Mutating a minibinder against a bacterial cupin domain protein

The starting design is a helical minibinder of 84 residues, modelled against the strands and loops of a bacterial cupin domain protein. Every structure and every effect on binding described here is computed, not measured.

Target sequence: MKHLITAALLAALPALAHAGTQQIDLDALPGKTVHDTATLKPLALTEDGKPLSVLLEVPANAVVPAHATKSGLRMLTVVDGTLYWGDGDKIDAGAETVYPQGSILMVRPGEMHWLAAREGALRLQLVVMPDDAPTPGVAKQLN

Starting design: DDDDPFSPAFIASFTFEELLAIMKPALTEEEQEILRRAAADIEYLFEQMEKNAGDPNMRRQLRILANYLAHRNGLTYEELMAQA

Modelled complex:
């Protein structure tokens, strides 16, 4: 009797956990510094434990130096802040394109680029996908 | 050898406790203890992978852990599993 009563009480208390849609606390997620200034935080993993989606956080006034990715298309969404983006291997603030919050970019592997948080802190979500994953409407806009 | 955030090497750069925080958050305390012990004892990892082959959630979590451990030890997943 004591064992059953104790188990019932413990089971009842955990049942107060929330159900349904939940907002993710992005600040609480573990991350690693990359490019000496930005923080990358995994958001989703594939079945084999590879990153499927990541969050990139760039502090106010920071610049992520020119780099290229090795494989896969990356769909980049500006979640918060204003993205200053440059194509090429030499940072040139005068050649940057400004992408406001809500913008979506497709980033091809092997192409050098840089980015900057020139109007406050920046938060980007990236999702990796195979070359054939974009829908025809998106794919037509990619060279 | 690269800084690609979409590589297994990036995930392998996290500590085990950071990895656990990245994995499925609704793990029971028992499931978390299984993963902690499996991270410290590779023979136990192999036992648990066999025992949980019919549990889709734990199978996924154990596969993620195995990939993580392989890359931290300079192995591919296939090379690690060949030791089972």
């Amino acid at each position: 009797m004591k064992h059953l009563i104790t188990a019932a009480l413990l089971a009842a208390l955990p049942a107060l956990a929330h159900a349904g849609t939940q907002q993710i606390d992005l600040d609480a997620l573990p991350g690693k510094t990359v490019h000496d200034t930005a923080t990358l935080k995994p958001l989703a993993l594939t079945e084999d434990g590879k990153p499927l989606s990541v969050l990139l956080e760039v502090p106010a006034n920071a610049v992520v130096p020119a780099h290229a990715t090795k494989s896969g298309l990356r769909m980049l969404t500006v979640v918060d802040g204003t993205l200053y983006w440059g194509d090429g291997d030499k940072i040139d603030a005068g050649a940057e394109t400004v992408y406001p919050q809500g913008s979506i970019l497709m980033v091809r592997p092997g192409e050098m680029h840089w980015l900057a948080a020139r109007e406050g802190a920046l938060r980007l979500q990236l999702v990796v996908m195979p070359d054939d994953a974009p829908t025809p409407g998106v794919a037509k806009q990619l060279n | 050898d690269d800084d690609d955030p979409f590589s297994p090497a990036f995930i392998a750069s996290f500590t085990f406790e950071e990895l656990l925080a990245i994995m499925k958050p609704a793990l029971t305390e028992e499931e978390q203890e299984i993963l902690r012990r499996a991270a410290a004892d590779i023979e136990y990892l192999f036992e648990q992978m066999e025992k949980n082959a019919g549990d889709p959630n734990m199978r996924r979590q154990l596969r993620i852990l195995a990939n993580y451990l392989a890359h931290r030890n300079g192995l591919t997943y296939e090379e690690l599993m060949a030791q089972a």

In the binder's opening loop, Phe6 rests among target residues including Pro51, Val54, Arg74 and Val128, while Asp1 and Asp4 form salt bridges with target Lys70 and Arg74. Binder Phe10, Ile11, Phe14 and Ile22 cover a largely nonpolar surface around target Pro30, Leu40, Pro42 and Leu45. From helix 5, binder Arg60, Arg63, Ile64 and Asn67 meet the target stretch from Leu45 to Gly49. This design is the first running best.

1. Is P5L predicted to leave the target bound more firmly than the running best does? Result: No, about as firmly. In the binder's opening loop, Pro5 touches target Leu40, whereas leucine touches Val34. Nearby, binder Asp2 and Asp3 gain contacts, but Asp4 loses its salt bridge and Phe6 some of its packing. The gains and losses appear to cancel, and the mutation is not kept.

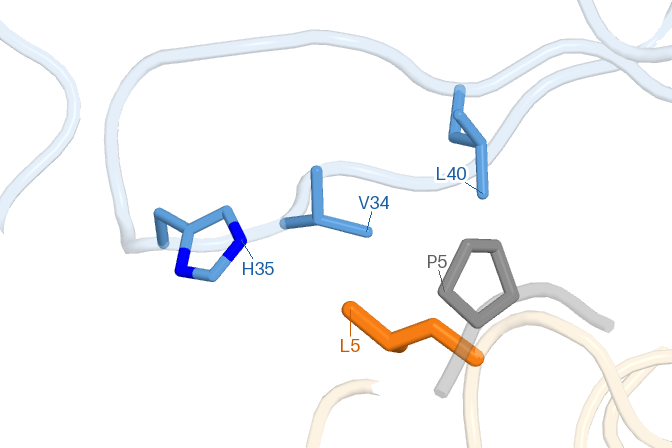
P5L beside target Val34, His35 and Leu40, with the old side chain gray, the new one orange and the target's residues blue. The close-ups each come from a single predicted structure, whose polar contacts are dashed; the text goes by what most predictions agree on, which may be fewer bonds.

2. Does P8A/S13T favour or disfavour predicted binding? Result: It strongly favours it. In helix 1, binder Pro8 leans on target Lys50, while alanine only grazes that loop. Thr13 keeps the backbone hydrogen bond that serine makes to target Lys32. Among other shifts, binder Phe10 gains target Val34, and Arg60 and Ile64 reach target Glu47. Replacing the rigid proline may let the helix settle better, though this variant cannot separate the mutations. Both enter the running best.

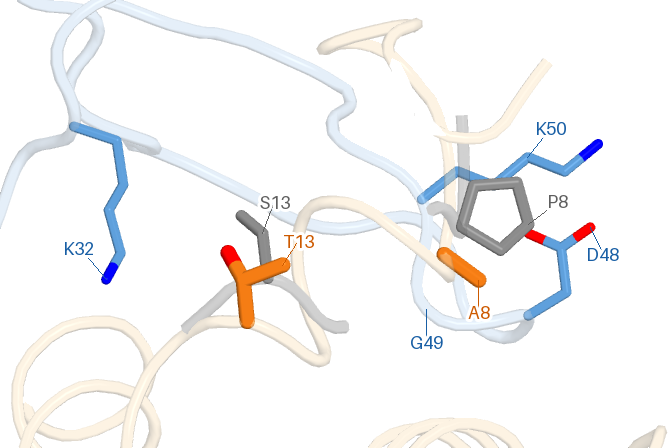
P8A/S13T with target Lys32, Asp48, Gly49 and Lys50.

3. In which direction is I11A/R60P/I64V expected to shift affinity? Result: Sharply downward. In the running best, binder Ile11 and Ile64 both touch target Leu45, and Arg60 hydrogen-bonds to its backbone. The variant cannot be placed reliably on the target. Shorter side chains probably weaken the packing, and proline removes arginine's hydrogen-bond donors and may strain helix 5. No one mutation can be blamed, and all are dropped.

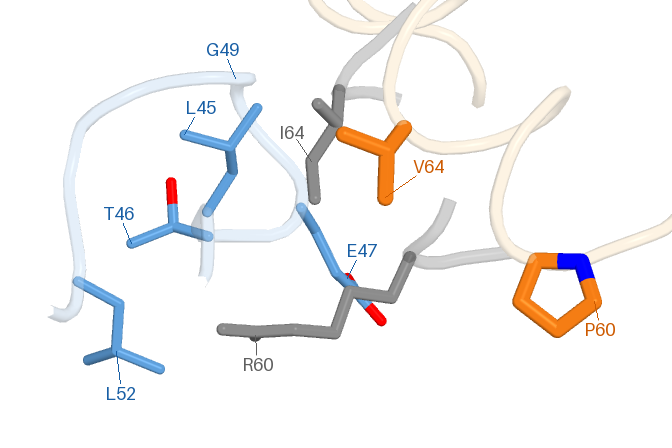
I64V and R60P near target Leu45, Thr46, Glu47 and Gly49.

4. Does P5Y leave predicted binding intact? Result: Yes, and it improves it. The binder's loop residue gives up target Leu40 and lies against Val34 and His35. Leucine also reaches Val34 without any benefit, so the gain plausibly comes from the aromatic side chain extending to His35. This variant becomes the running best.

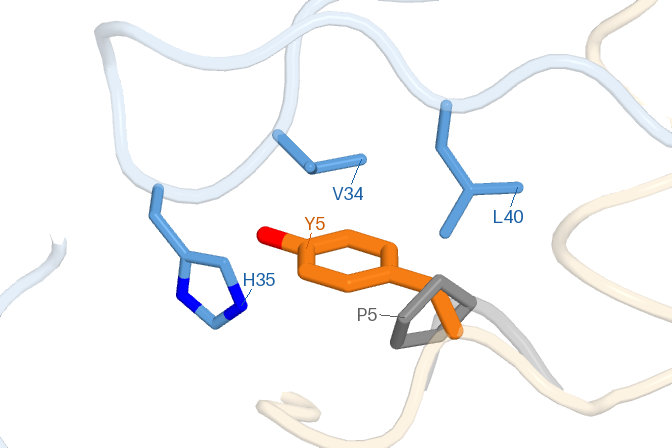
P5Y with target Val34, His35 and Leu40.

5. Should Y5P/A21Q/L35M be expected to hold the target more firmly than the running best does? Result: Yes, more firmly. Binder position 5 returns from target Val34 and His35 to Leu40. Gln21 in helix 2 touches target Pro30 as alanine does, and binder position 35 in helix 3 has no lasting target contact either way. Since proline is restored, the advance over variant 2 belongs to A21Q/L35M as a pair, though the contacts do not explain it. All three mutations carry forward.

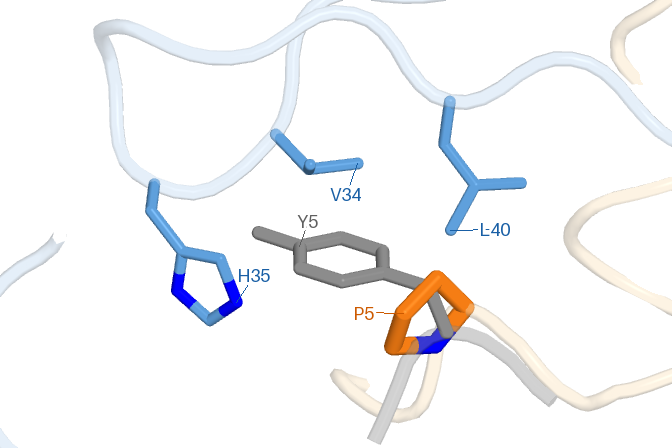
Y5P with target Val34, His35 and Leu40.

6. Is D1A/F14N predicted to favour or disfavour binding? Result: It heavily disfavours it. Binder Asp1 pairs with target Lys70, and Phe14, in the loop after helix 1, covers target Pro30, Gly31, Lys32 and Pro42. With both replaced, no dependable binding arrangement emerges. Losing the charge, exchanging a broad ring for a small polar amide, or both could be responsible. The running best stands.

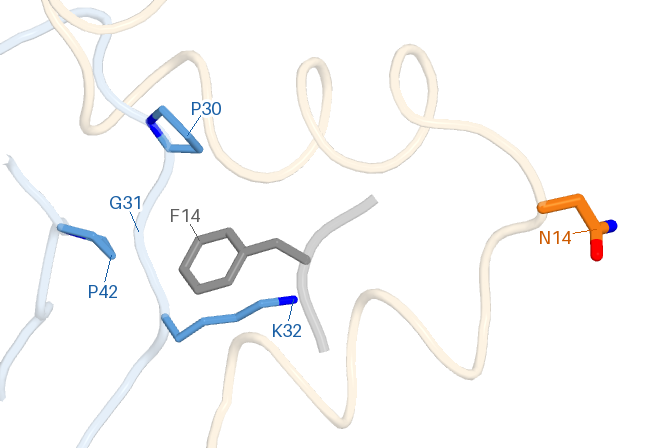
F14N laid onto the earlier design's pose, beside target Pro30, Gly31, Lys32 and Pro42.

7. Which way does S7M/E18V/I64Y move computed affinity? Result: Downward, by a wide margin. Beforehand, binder Ser7 skims target Gly49 to Pro51, Glu18 in helix 2 touches target Pro30, and Ile64 sits against target Leu45 to Glu47. The variant's position on the target is uncertain. Methionine and tyrosine may crowd the target loop, but their effects cannot be separated from valine's. None is kept.

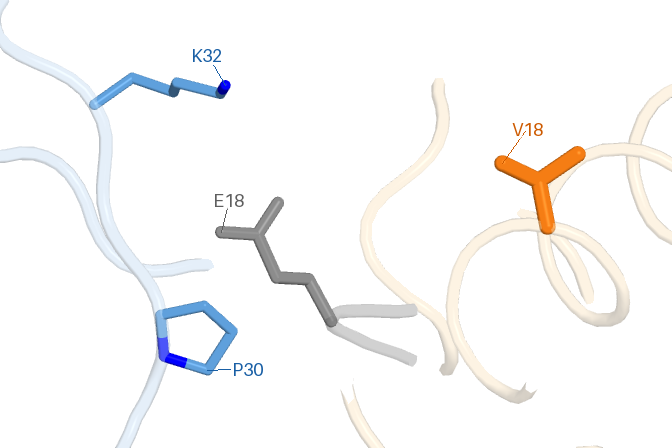
E18V laid onto the earlier design's pose, near target Pro30 and Lys32.

8. Does A8P leave modelled binding intact? Result: No, it impairs it. Proline in helix 1 restores the contact with target Lys50 that alanine scarcely makes, while binder Asp1 loses its packing and salt bridge with target Lys70. This single change supports a role for alanine in the gain of variant 2, and shows that an added contact need not help. Ala8 stays.

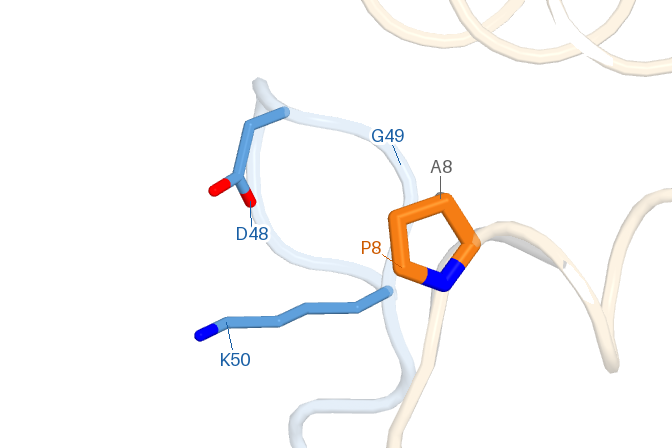
A8P beside target Asp48, Gly49 and Lys50.

9. Is the target predicted to be held more firmly with R63K than by the running best? Result: No, about as firmly. Lysine in helix 5 keeps both the packing and the salt bridge that arginine makes with target Glu47, suggesting that either positive side chain serves here. Binder Asp1 loses its packing against target Lys70 but remains paired with it. Arg63 is retained.

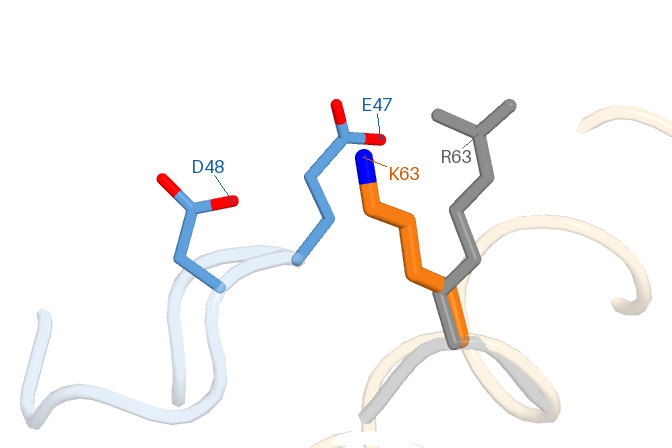
R63K with target Glu47 and Asp48.

10. Does F6Q/S7G favour or disfavour computed binding? Result: It strongly disfavours it. Binder Phe6 nestles among target Pro51, Val54, Arg74 and Val128, whereas glutamine keeps only Arg74, adding a hydrogen bond to it. Gly7, like serine, hardly meets the target. The hydrogen bond seems a poor exchange for nonpolar packing, although glycine may also loosen the binder's loop. Neither mutation is adopted.

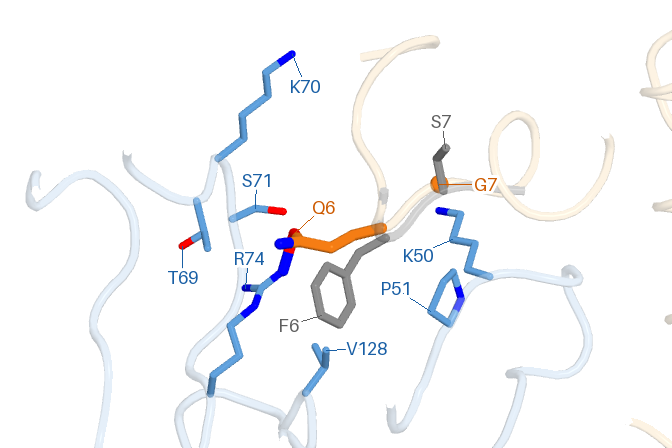
F6Q/S7G among target residues including Lys50, Pro51, Arg74 and Val128.

11. In which direction is I22D/L27R predicted to shift affinity? Result: Steeply downward. Binder Ile22 in helix 2 rests against target Pro30 and Pro42, while Leu27, in the following loop, has no consistent target contact. The variant finds no trustworthy placement. A charge against nonpolar proline rings is probably costly, and arginine could separately disturb the binder's own fold. The running best is unchanged.

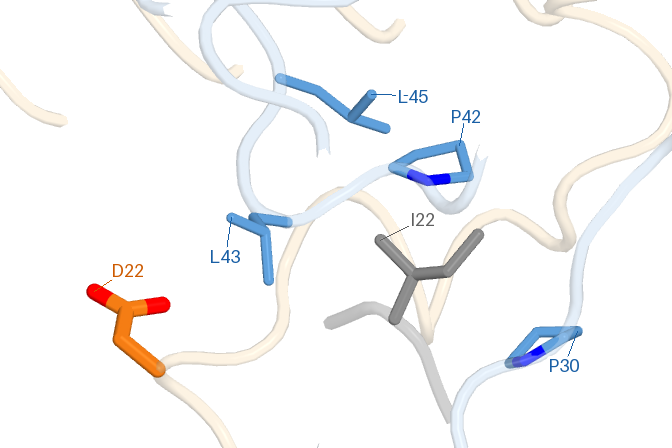
I22D laid onto the earlier design's pose, with target Pro30, Pro42, Leu43 and Leu45.

12. Is binding expected to stay intact with F10N/T13S? Result: No, it is severely impaired. In helix 1, binder Phe10 spans target Lys32, Val34 and Leu40, and Thr13 makes a backbone hydrogen bond to Lys32. The variant's contacts cannot be assigned with confidence. Serine makes that same bond in the starting design, so the lost ring is the likelier cause, though it is not tested alone. Both mutations are discarded.

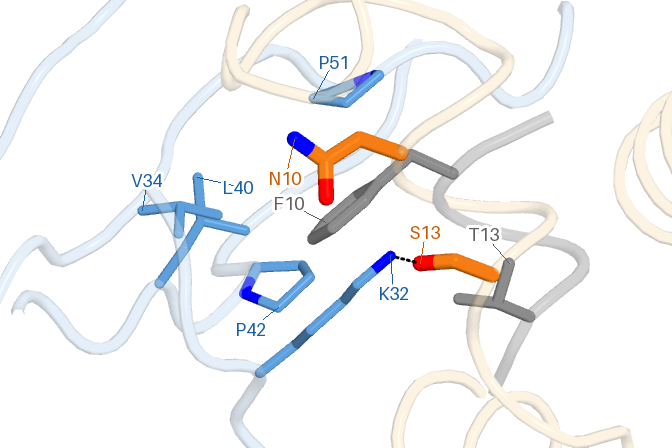
F10N/T13S near target Lys32, Val34, Leu40 and Pro42.

13. Does A8Q/I64L give a firmer predicted hold on the target than the running best has? Result: No, a far weaker one. Binder Ala8 lies at the edge of target Asp48 to Lys50, and Ile64 fits against target Leu45 to Glu47. No convincing complex is modelled for the variant. Glutamine's length or leucine's different branching may spoil the fit along this stretch. Neither carries forward.

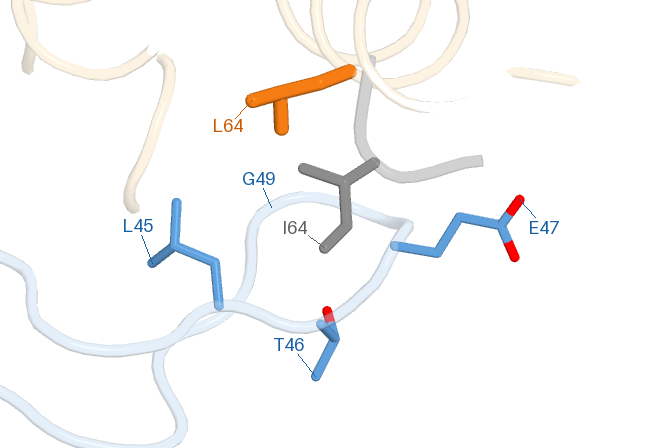
I64L beside target Leu45, Thr46, Glu47 and Gly49.

14. Is F6I/R60S expected to favour or disfavour binding? Result: It greatly disfavours it. The mutations remove the binder's ring beside target Val54 and Val128, along with the arginine that touches target Thr46 and hydrogen-bonds to the Leu45 backbone. Where the variant sits is unresolved. Isoleucine may be a poor match for a flat ring, and serine may be too short to reach. Both are set aside.

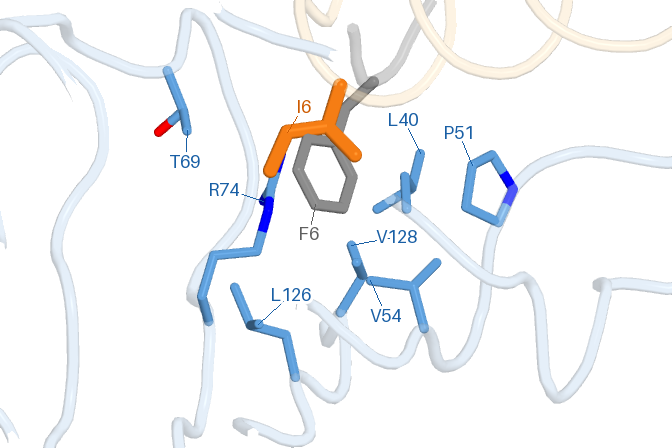
F6I among target residues including Pro51, Val54, Arg74 and Val128.

15. Which way does F6Y shift predicted affinity? Result: Downward. Tyrosine keeps phenylalanine's contacts with target Val54, Arg74 and Val128 but loses Pro51. Elsewhere, binder Arg63 switches its salt bridge from target Glu47 to Asp48. The only chemical addition is a hydroxyl, which suggests that this mostly nonpolar site accommodates it poorly. Phe6 stays.

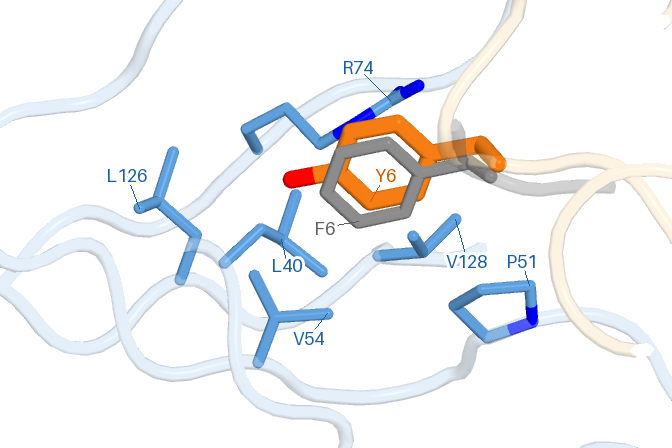
F6Y with target Pro51, Val54, Arg74 and Val128.

16. Does S7Y leave computed binding intact? Result: No, it badly impairs it. Ser7 in the binder's opening loop only brushes target Gly49, Lys50 and Pro51, yet with tyrosine the binder has no well-defined place on the target. There may be too little room for a large side chain, which would also fit the methionine in variant 7. Ser7 is retained.

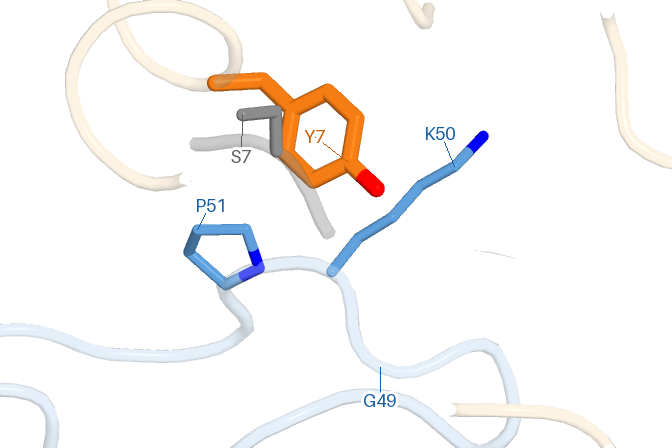
S7Y beside target Gly49, Lys50 and Pro51.

The best design overall is variant 5, which differs from the start by P8A/S13T/A21Q/L35M. It is predicted to bind far better than the starting design, and its interface is modelled with confidence.

Final design: DDDDPFSAAFIATFTFEELLQIMKPALTEEEQEIMRRAAADIEYLFEQMEKNAGDPNMRRQLRILANYLAHRNGLTYEELMAQA

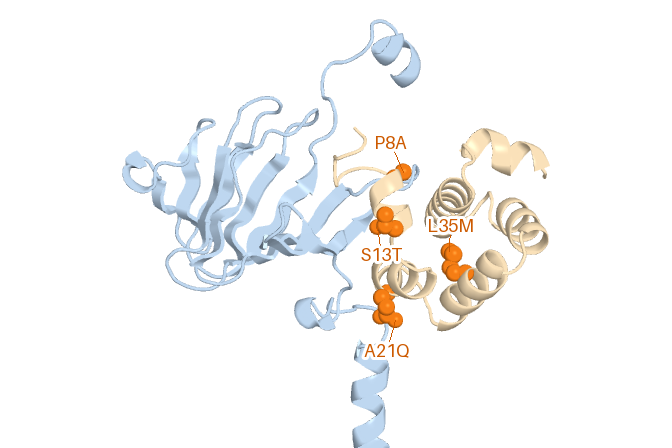
The whole final complex, with the target pale blue, the binder pale orange and the side chains that differ from the start as orange spheres.

What does this target want from a binder? The predictions favour a nonpolar core: binder Phe6 against target Pro51, Val54, Arg74 and Val128, and binder Phe10, Ile11, Phe14 and Ile22 across the surface around target Pro30, Leu40 and Pro42. Of these, only Phe6 is changed alone, and even tyrosine serves less well there. Along target Leu45 to Glu47, the favoured designs keep binder Arg60 and Ile64, with either arginine or lysine at position 63.

Facing target Gly49 and Lys50, the predictions prefer the binder's small Ser7 and Ala8. Binder position 5 is more tolerant, accepting proline or leucine and benefiting from tyrosine where that is tried alone, while Gln21 and Met35 help as a pair. They argue against bulk at position 7 and proline at position 8. On the less direct evidence of combined mutations, they also argue against polar or charged replacements in the nonpolar core and against reshaping Ile64.